User: The target is an Hpt domain-containing protein from Acetobacteraceae: MYDRSQGANSPVFQPGREPSAMPNDQAFLATRHGPVLAGLCADELRERHPRIQAAAAAGDFRGLQAEAHALRGVAANFGLGVLAEDLLALETAARQSDADRLRSLLGRLPDEVAKALTALGQNKP
The starting design is a 66-residue minibinder: MSARARKLRRRIEEYAKKSGDRGSSARSAFEIFMKRIEANSPDADSEEEEDALLTIFEKLLDQLEQ

Backbone model:
């Protein structure tokens, strides 16, 4: 799993040059519809993140698990590996009724979503 | 494959018949995506995951059809 910044090739964290044609598991983003799909993914992140926070605030841990699970699938399929791992941890903590871990993960989640939005091209470098 | 996914595939195929390269690209993106979902589905159940992903593609098609 890669926790480094999203692999922009030339002027970023990778001083050497990676093979530019390694679109991994996100080949559907390389199609002409990729930018629109990335924007729609960003919309899902913005819409579902507040639902996760609201479910947690309401003590709705089954709803929290369901929302975290759905968003994890979205994150994983769009190459947002770090966010996907955080959502899995959140789902697991909710299932285990681990209130301290839930609080910690929920506190970090907004920053992780913001990083994911950046990775989707919502903030131009 | 779920009934929802089957209906969406049908919509994409119809769009592809009349939209040339844009339609072919949308069909290709959808098929790649469905292969990933089937390959990477969490075991217990992925209906919530599939529904969220299909919603994204439904919105794409809504925009393409206009």
């Amino acid at each position: 799993m890669y926790d480094r910044s999203q692999g922009a090739n030339s002027p970023v964290f990778q001083p050497g040059r990676e093979p530019s044609a390694m679109p991994n598991d996100q080949a559907f983003l390389a199609t002409r519809h990729g930018p629109v799909l990335a924007g729609l993914c960003a919309d899902e992140l913005r819409e579902r993140h507040p639902r996760i926070q609201a479910a947690a605030a309401a003590g709705d841990f089954r709803g929290l698990q369901a929302e975290a699970h759905a968003l994890r699938g979205v994150a994983a399929n769009f190459g947002l590996g770090v966010l996907a791992e955080d959502l899995l941890a959140l789902e697991t903590a909710a299932r285990q009724s681990d209130a301290d871990r839930l609080r910690s993960l929920l506190g970090r989640l907004p920053d992780e979503v913001a990083k994911a939005l950046t990775a989707l091209g919502q903030n131009k470098p | 494959m779920s009934a929802r996914a089957r209906k969406l595939r049908r919509r994409i195929e119809e769009y592809a018949k009349k939209s040339g390269d844009r339609g072919s690209s949308a069909r290709s993106a959808f098929e790649i995506f469905m292969k990933r979902i089937e390959a990477n589905s969490p075991d217990a159940d992925s209906e919530e995951e599939e529904d969220a992903l299909l919603t994204i593609f439904e919105k794409l098609l809504d925009q393409l059809e206009q």
Where do they meet?

Model: The site is mostly helical. The target offers hydrophobic Phe28, Val36, Leu37, Leu40, Val74 and Phe78, along with polar Asp25, Arg32, His33, Glu44 and Asn77, and the binder lays helices 2 and 3 against them. All structures and binding effects here are computed predictions rather than measurements.

User: Does Phe33Tyr with Glu48Lys and Ile56Tyr disrupt the binder's association with the target?

Model: Phe33 in helix 2 touches target Phe28, Asn77 and Phe78. In helix 3, Glu48 touches target Ala70, and Ile56 meets target Leu40, Glu44, Val74 and Phe78. Yes, predicted association is severely disrupted. No reliable pose emerges; the tyrosines may crowd hydrophobic contacts, but no single change can be blamed.

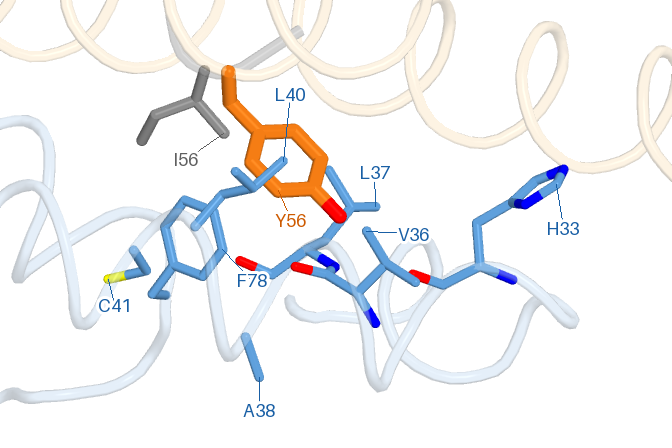
Ile56Tyr is overlaid on the earlier pose near target Leu37, Leu40 and Phe78, with the old side chain gray, the new one orange and target residues blue. In every panel, a dashed line is a polar contact in that particular model; the text goes by what most predictions agree on, which may be fewer bonds.

User: Suppose Arg22Thr, Glu48Leu and Leu53Tyr were present. Would this become a poorer binder?

Model: Arg22 in helix 2 lies against target Arg32 and has a backbone hydrogen bond with target His33. In helix 3, Glu48 touches target Ala70, and Leu53 target Val74 and Asn77. Yes, a poorer one is predicted. Thr22 keeps the backbone bond, Leu48 adds target Ala66, and Tyr53 hydrogen-bonds to target Gly73 and Asn77. However, binder Ile32 and Ile56 each lose a contact, so the larger ring may displace existing packing.

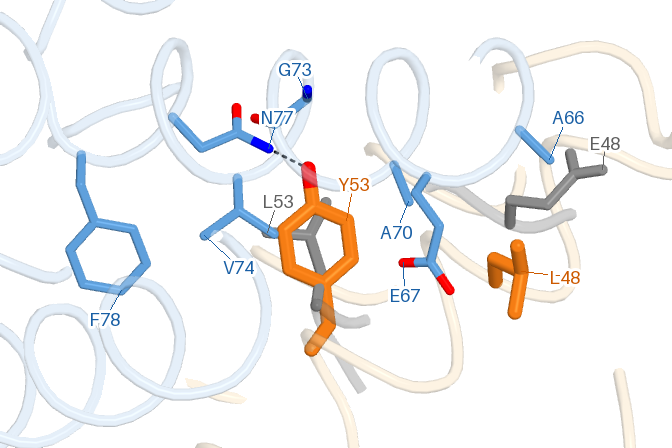
Leu53Tyr and Glu48Leu appear with target Ala66, Ala70, Gly73, Val74 and Asn77.

User: Does Leu53Gln help or hurt?

Model: Leu53 rests on target Val74 and Asn77, and the change is predicted to do neither. Glutamine keeps both contacts, reaches target Gly73 and hydrogen-bonds to that asparagine, perhaps offsetting its lower hydrophobicity. The starting design remains the current lead.

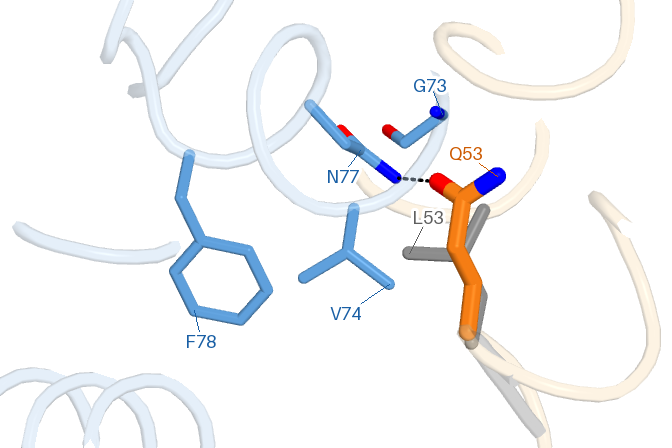
Leu53Gln is shown beside target Gly73, Val74, Asn77 and Phe78.

User: How's binding affected by Leu64His?

Model: Leu64, near the end of helix 3, leans on target His33. Predicted binding is affected very negatively, and the mutant has no dependable placement. Since this change stands alone, it suggests that a nonpolar side chain suits this spot better than a polar ring.

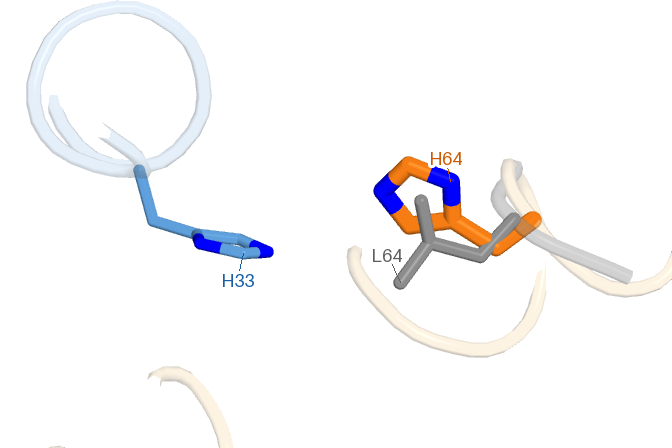
Leu64His is drawn with target His33.

User: Is Phe33Asn with Arg36Thr and Leu53Gly a gain-of-affinity combination?

Model: Phe33 touches target Phe28, Asn77 and Phe78, and Leu53 target Val74 and Asn77. Arg36 in helix 2 touches target Phe28 and hydrogen-bonds to target Asn77 and the backbone of target Asp25 and Ala76. No, predicted affinity falls sharply, leaving no trustworthy pose. Stripping out two hydrophobic side chains could explain that, and glycine may also weaken helix 3.

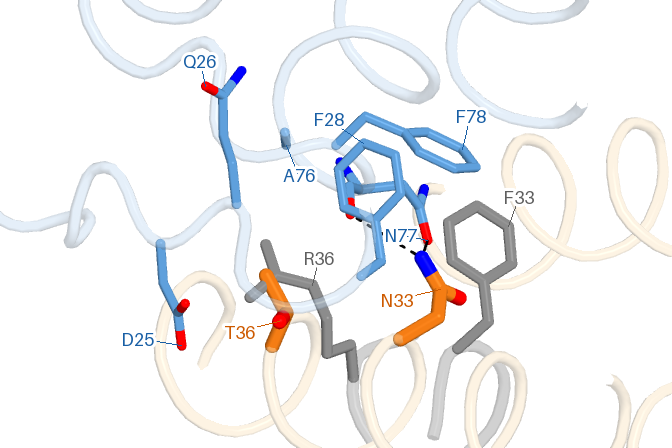
Arg36Thr and Phe33Asn appear with target Asp25, Phe28, Asn77 and Phe78.

User: Describe how the mutant with Glu48His, Lys59Arg and Leu64Gln binds compared with the current lead.

Model: Along helix 3, Glu48 touches target Ala70, Lys59 lies on target Leu40 and forms salt bridges with target Glu44 and Glu47, and Leu64 meets target His33. The mutant is predicted to bind far more weakly, with its position unresolved. A polar residue again replaces Leu64, a plausible cause, though the other changes may contribute.

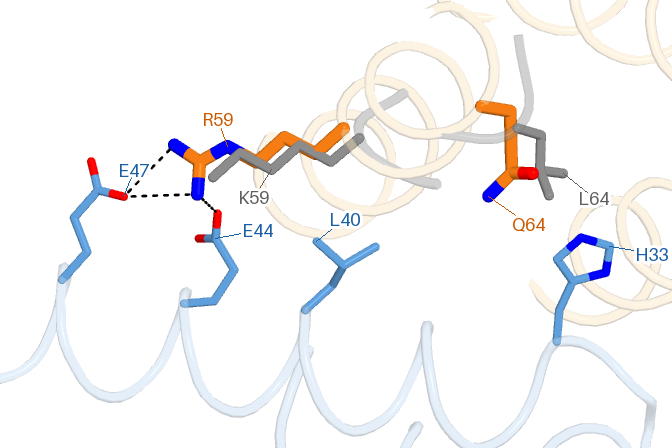
Lys59Arg and Leu64Gln are shown with target His33, Leu40, Glu44 and Glu47.

User: Does Arg36Ser disrupt association?

Model: Arg36 reaches target Asp25, Phe28, Ala76 and Asn77. No, predicted association is strongly promoted, and this mutant becomes the current lead. Ser36 keeps only a hydrogen bond to target Asn77. Elsewhere, binder Ser25 gains a hydrogen bond to target His33 and binder Ile37 a backbone one to target Asn77, although binder Asp21 loses its salt bridge. A short side chain probably lets helix 2 settle more comfortably.

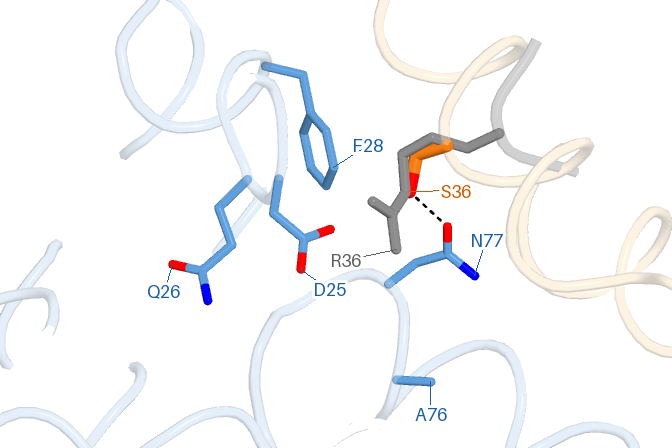
Arg36Ser is drawn among target Asp25, Phe28, Ala76 and Asn77.

User: Suppose Ala26Gln were added. Would this become a poorer binder?

Model: Ala26 in helix 2 has a backbone hydrogen bond with target His33. Yes, a much poorer one is expected. That bond survives, and binder Lys59 even gains a salt bridge with target Glu47, so the contacts don't explain the loss. Room for a long side chain may be limited.

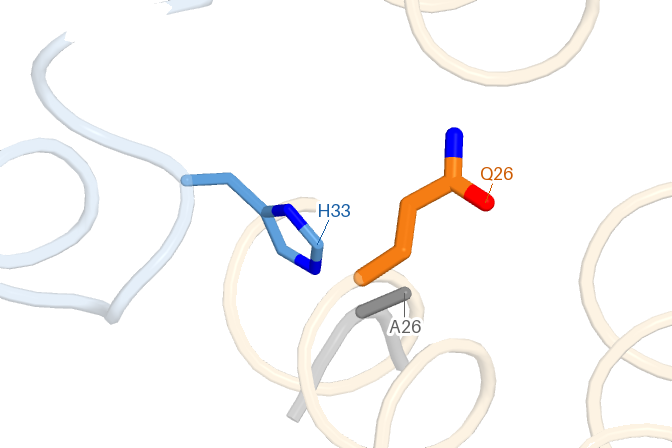
Ala26Gln appears next to target His33.

User: Does Arg22Leu with Leu53Ala and Leu60Phe help or hurt?

Model: Arg22 sits near target Arg32, Leu53 now covers target Gly73, Val74, Asn77 and Phe78, and Leu60 in helix 3 meets target His33, Val36 and Leu37. The combination hurts predicted binding badly. Leu22 touches target Arg32 and His33, and Phe60 keeps its predecessor's partners, but Ala53 only grazes target Val74, and binder Leu64 leaves target His33. Lost packing along helix 3 is a likely cause.

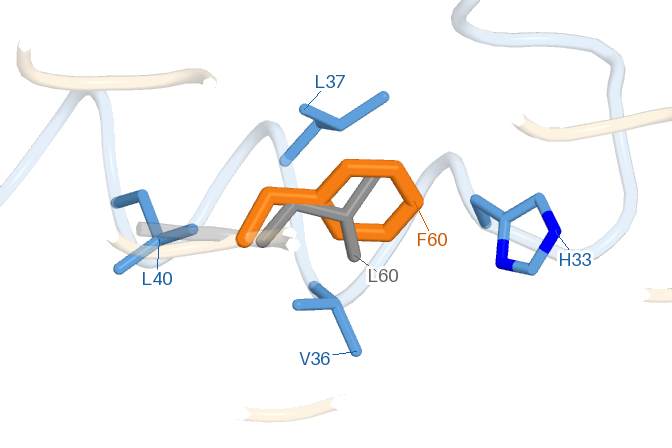
Leu60Phe is shown against target His33, Val36, Leu37 and Leu40.

User: How's binding affected by Ile32Leu, Ser41Phe and Ala52Thr together?

Model: Ile32 in helix 2 touches target Ala27 and Phe28, Ser41 in the loop has no lasting contact, and Ala52 in helix 3 just brushes target Arg48, Ala70 and Val74. Predicted binding is affected positively, making this the current lead, with Arg36Ser retained. Leu32 keeps the same partners, Phe41 reaches target Gly73, and Thr52 rests on target Val74. Snugger packing may be responsible, though this mutant cannot apportion the credit.

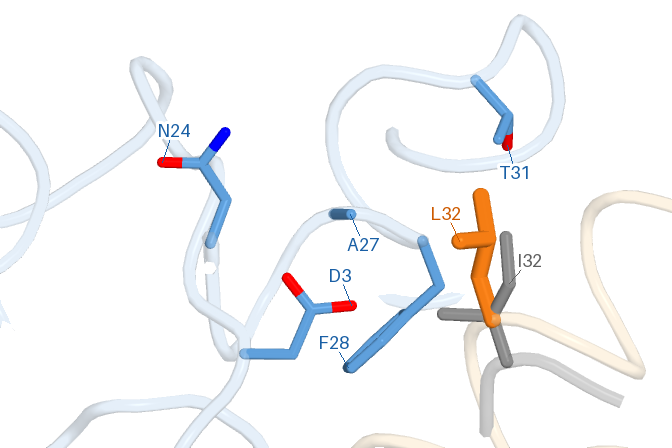
Ile32Leu appears with target Ala27, Phe28 and Thr31.

User: Is Asp21Gln with Phe33Asn and Lys59Phe a gain-of-affinity combination?

Model: Asp21 in helix 2 pairs with target Arg32, Phe33 touches target Phe28 and Phe78, and Lys59 lies on target Leu40 while pairing with target Glu44. No, it greatly reduces predicted affinity, and no credible pose remains. Losing two salt bridges and an aromatic contact at once is probably too much.

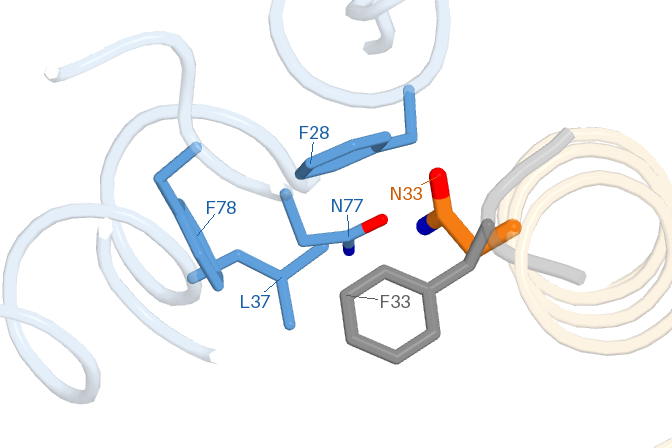
Phe33Asn is overlaid on the earlier pose near target Phe28, Leu37, Asn77 and Phe78.

User: Describe how the Ser36Asn mutant binds compared with the current lead.

Model: Ser36 now touches target Phe28 and hydrogen-bonds to target Asn77 and the backbone of target Asp25. The mutant is predicted to bind about as the current lead does, so serine stays. Asn36 retains target Phe28 and Asn77, touches target Asn24 and bonds to the backbone of target Gln26. Another compact polar residue apparently does the same job.

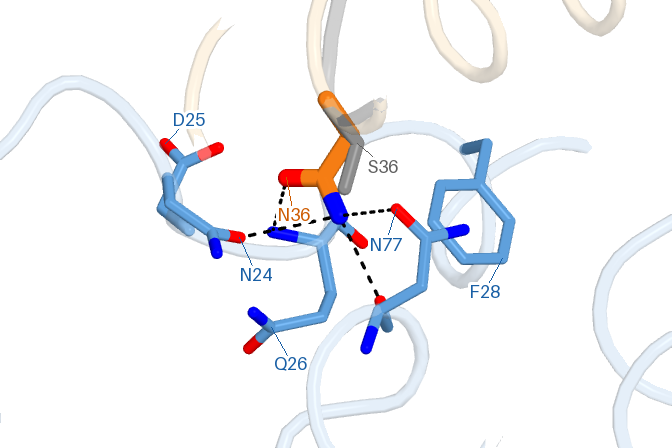
Ser36Asn is drawn with target Asn24, Asp25, Gln26, Phe28 and Asn77.

User: Does Arg22Glu disrupt association?

Model: Arg22 now only skims target Arg32 and His33. No, predicted association is essentially unaffected, and the change isn't kept. Glu22 forms a salt bridge with target Arg32, but competition from water may leave that pairing worth little.

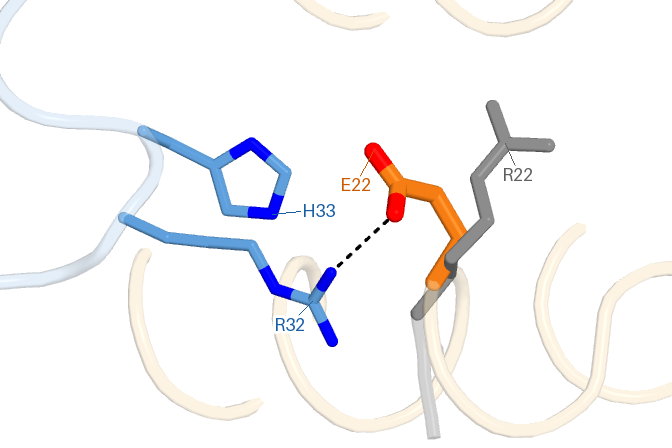
Arg22Glu appears beside target Arg32 and His33.

User: Suppose Asp21Ala, Phe33Leu and Leu60Tyr were present. Would this become a poorer binder?

Model: Asp21 pairs with target Arg32, Phe33 meets target Phe28 and Phe78, and Leu60 touches target His33, Val36 and Leu37. Yes, a far poorer one is predicted, with no settled placement. Leucine may fill the aromatic site incompletely and tyrosine may crowd its neighbors, but the effects can't be separated.

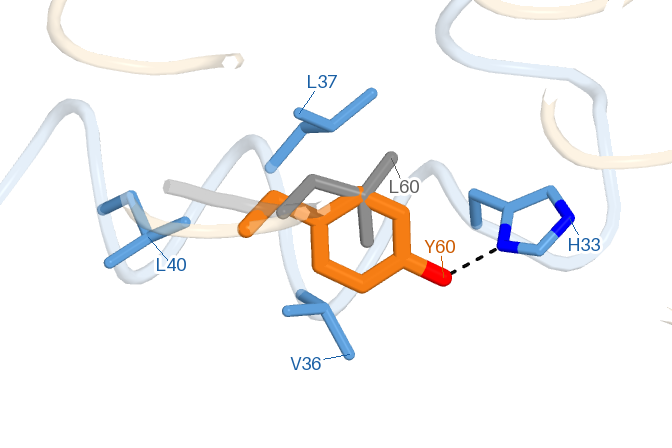
Leu60Tyr is shown with target His33, Val36, Leu37 and Leu40.

User: Does Ala39Lys help or hurt?

Model: Ala39, late in helix 2, makes only glancing contact with target Asp25. The change is predicted to do neither, so alanine stays. Lys39 lies against that aspartate and forms a salt bridge, whose benefit may be offset by restraining a flexible, well-hydrated side chain.

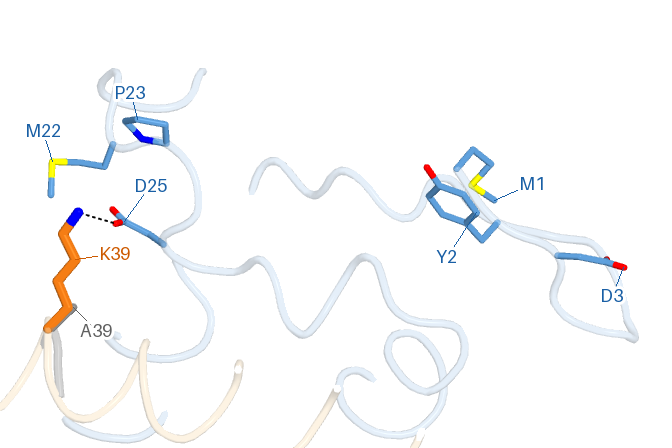
Ala39Lys is drawn near target Met22, Pro23 and Asp25.

User: How's binding affected by Lys35Ala, Phe41Ala and Asp62Asn?

Model: Lys35 in helix 2 and Asp62 in helix 3 have no persistent target contact, while Phe41 touches target Gly73. Predicted binding isn't really affected, and the current lead stands. None of the new residues holds a contact, and hydrogen bonds from binder Asn40 to target Asn77 and binder Glu49 to target His69 disappear. Phe41 thus looks dispensable, suggesting that the earlier gain owes more to Ile32Leu, Ala52Thr or both.

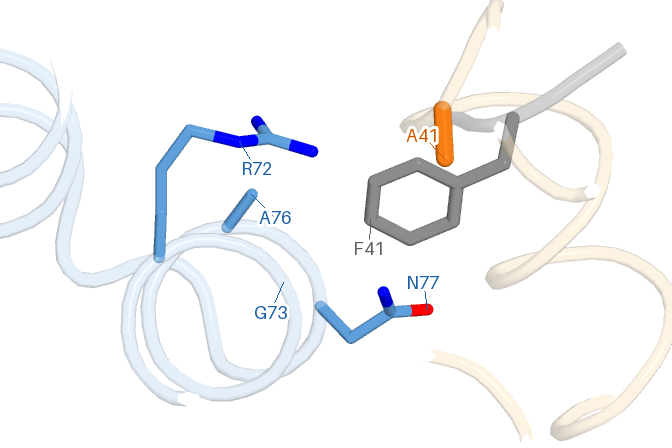
Phe41Ala appears with target Arg72, Gly73, Ala76 and Asn77.

User: Is Gln63Arg a gain-of-affinity substitution?

Model: Gln63 in helix 3 lightly brushes target Val36 and Leu40. No, predicted affinity is about the same, and glutamine stays. Arg63 rests on target Val36, a contact that is probably too peripheral to matter.

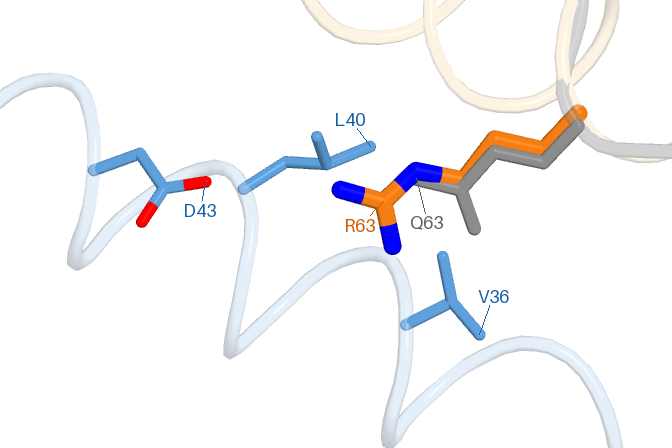
Gln63Arg is shown near target Val36, Leu40 and Asp43.

User: Which design is best overall?

Model: The one carrying Ile32Leu, Arg36Ser, Ser41Phe and Ala52Thr, which is predicted to bind far better than the start: MSARARKLRRRIEEYAKKSGDRGSSARSAFELFMKSIEANFPDADSEEEEDTLLTIFEKLLDQLEQ

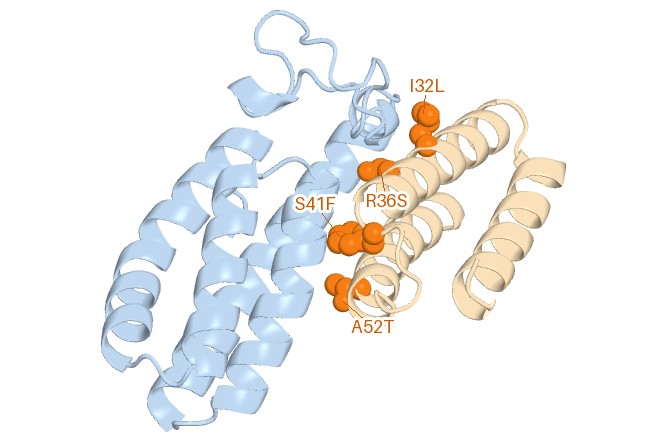
The whole final complex shows the target in pale blue and the binder in pale orange, with side chains that differ from the start as orange spheres.

User: What does this target want from a binder?

Model: The predictions favor a closely fitted hydrophobic face. Binder Phe33 meets target Phe28 and Phe78, with binder Leu32 alongside, while binder Thr52, Leu53, Ile56, Phe57 and Leu60 cover the surface from target Val74 to target Leu37 and Val36. Every mutant replacing binder Phe33, Ile56 or Leu60 fares badly, though always with other changes present. Binder position 53 accepts leucine or glutamine, whereas mutants with tiny or aromatic residues there do worse.

Single changes give the firmest guidance. On the binder, they favor compact, polar serine or asparagine over arginine at 36, facing target Asn77, and alanine over glutamine at 26 and leucine over histidine at 64, both by target His33. Extra salt bridges to target Arg32 or Asp25 bring no clear predicted gain. Above all, the predictions favor avoiding long side chains at binder positions 26 and 36, polar ones at 64, and the loss of hydrophobic packing across the two helices.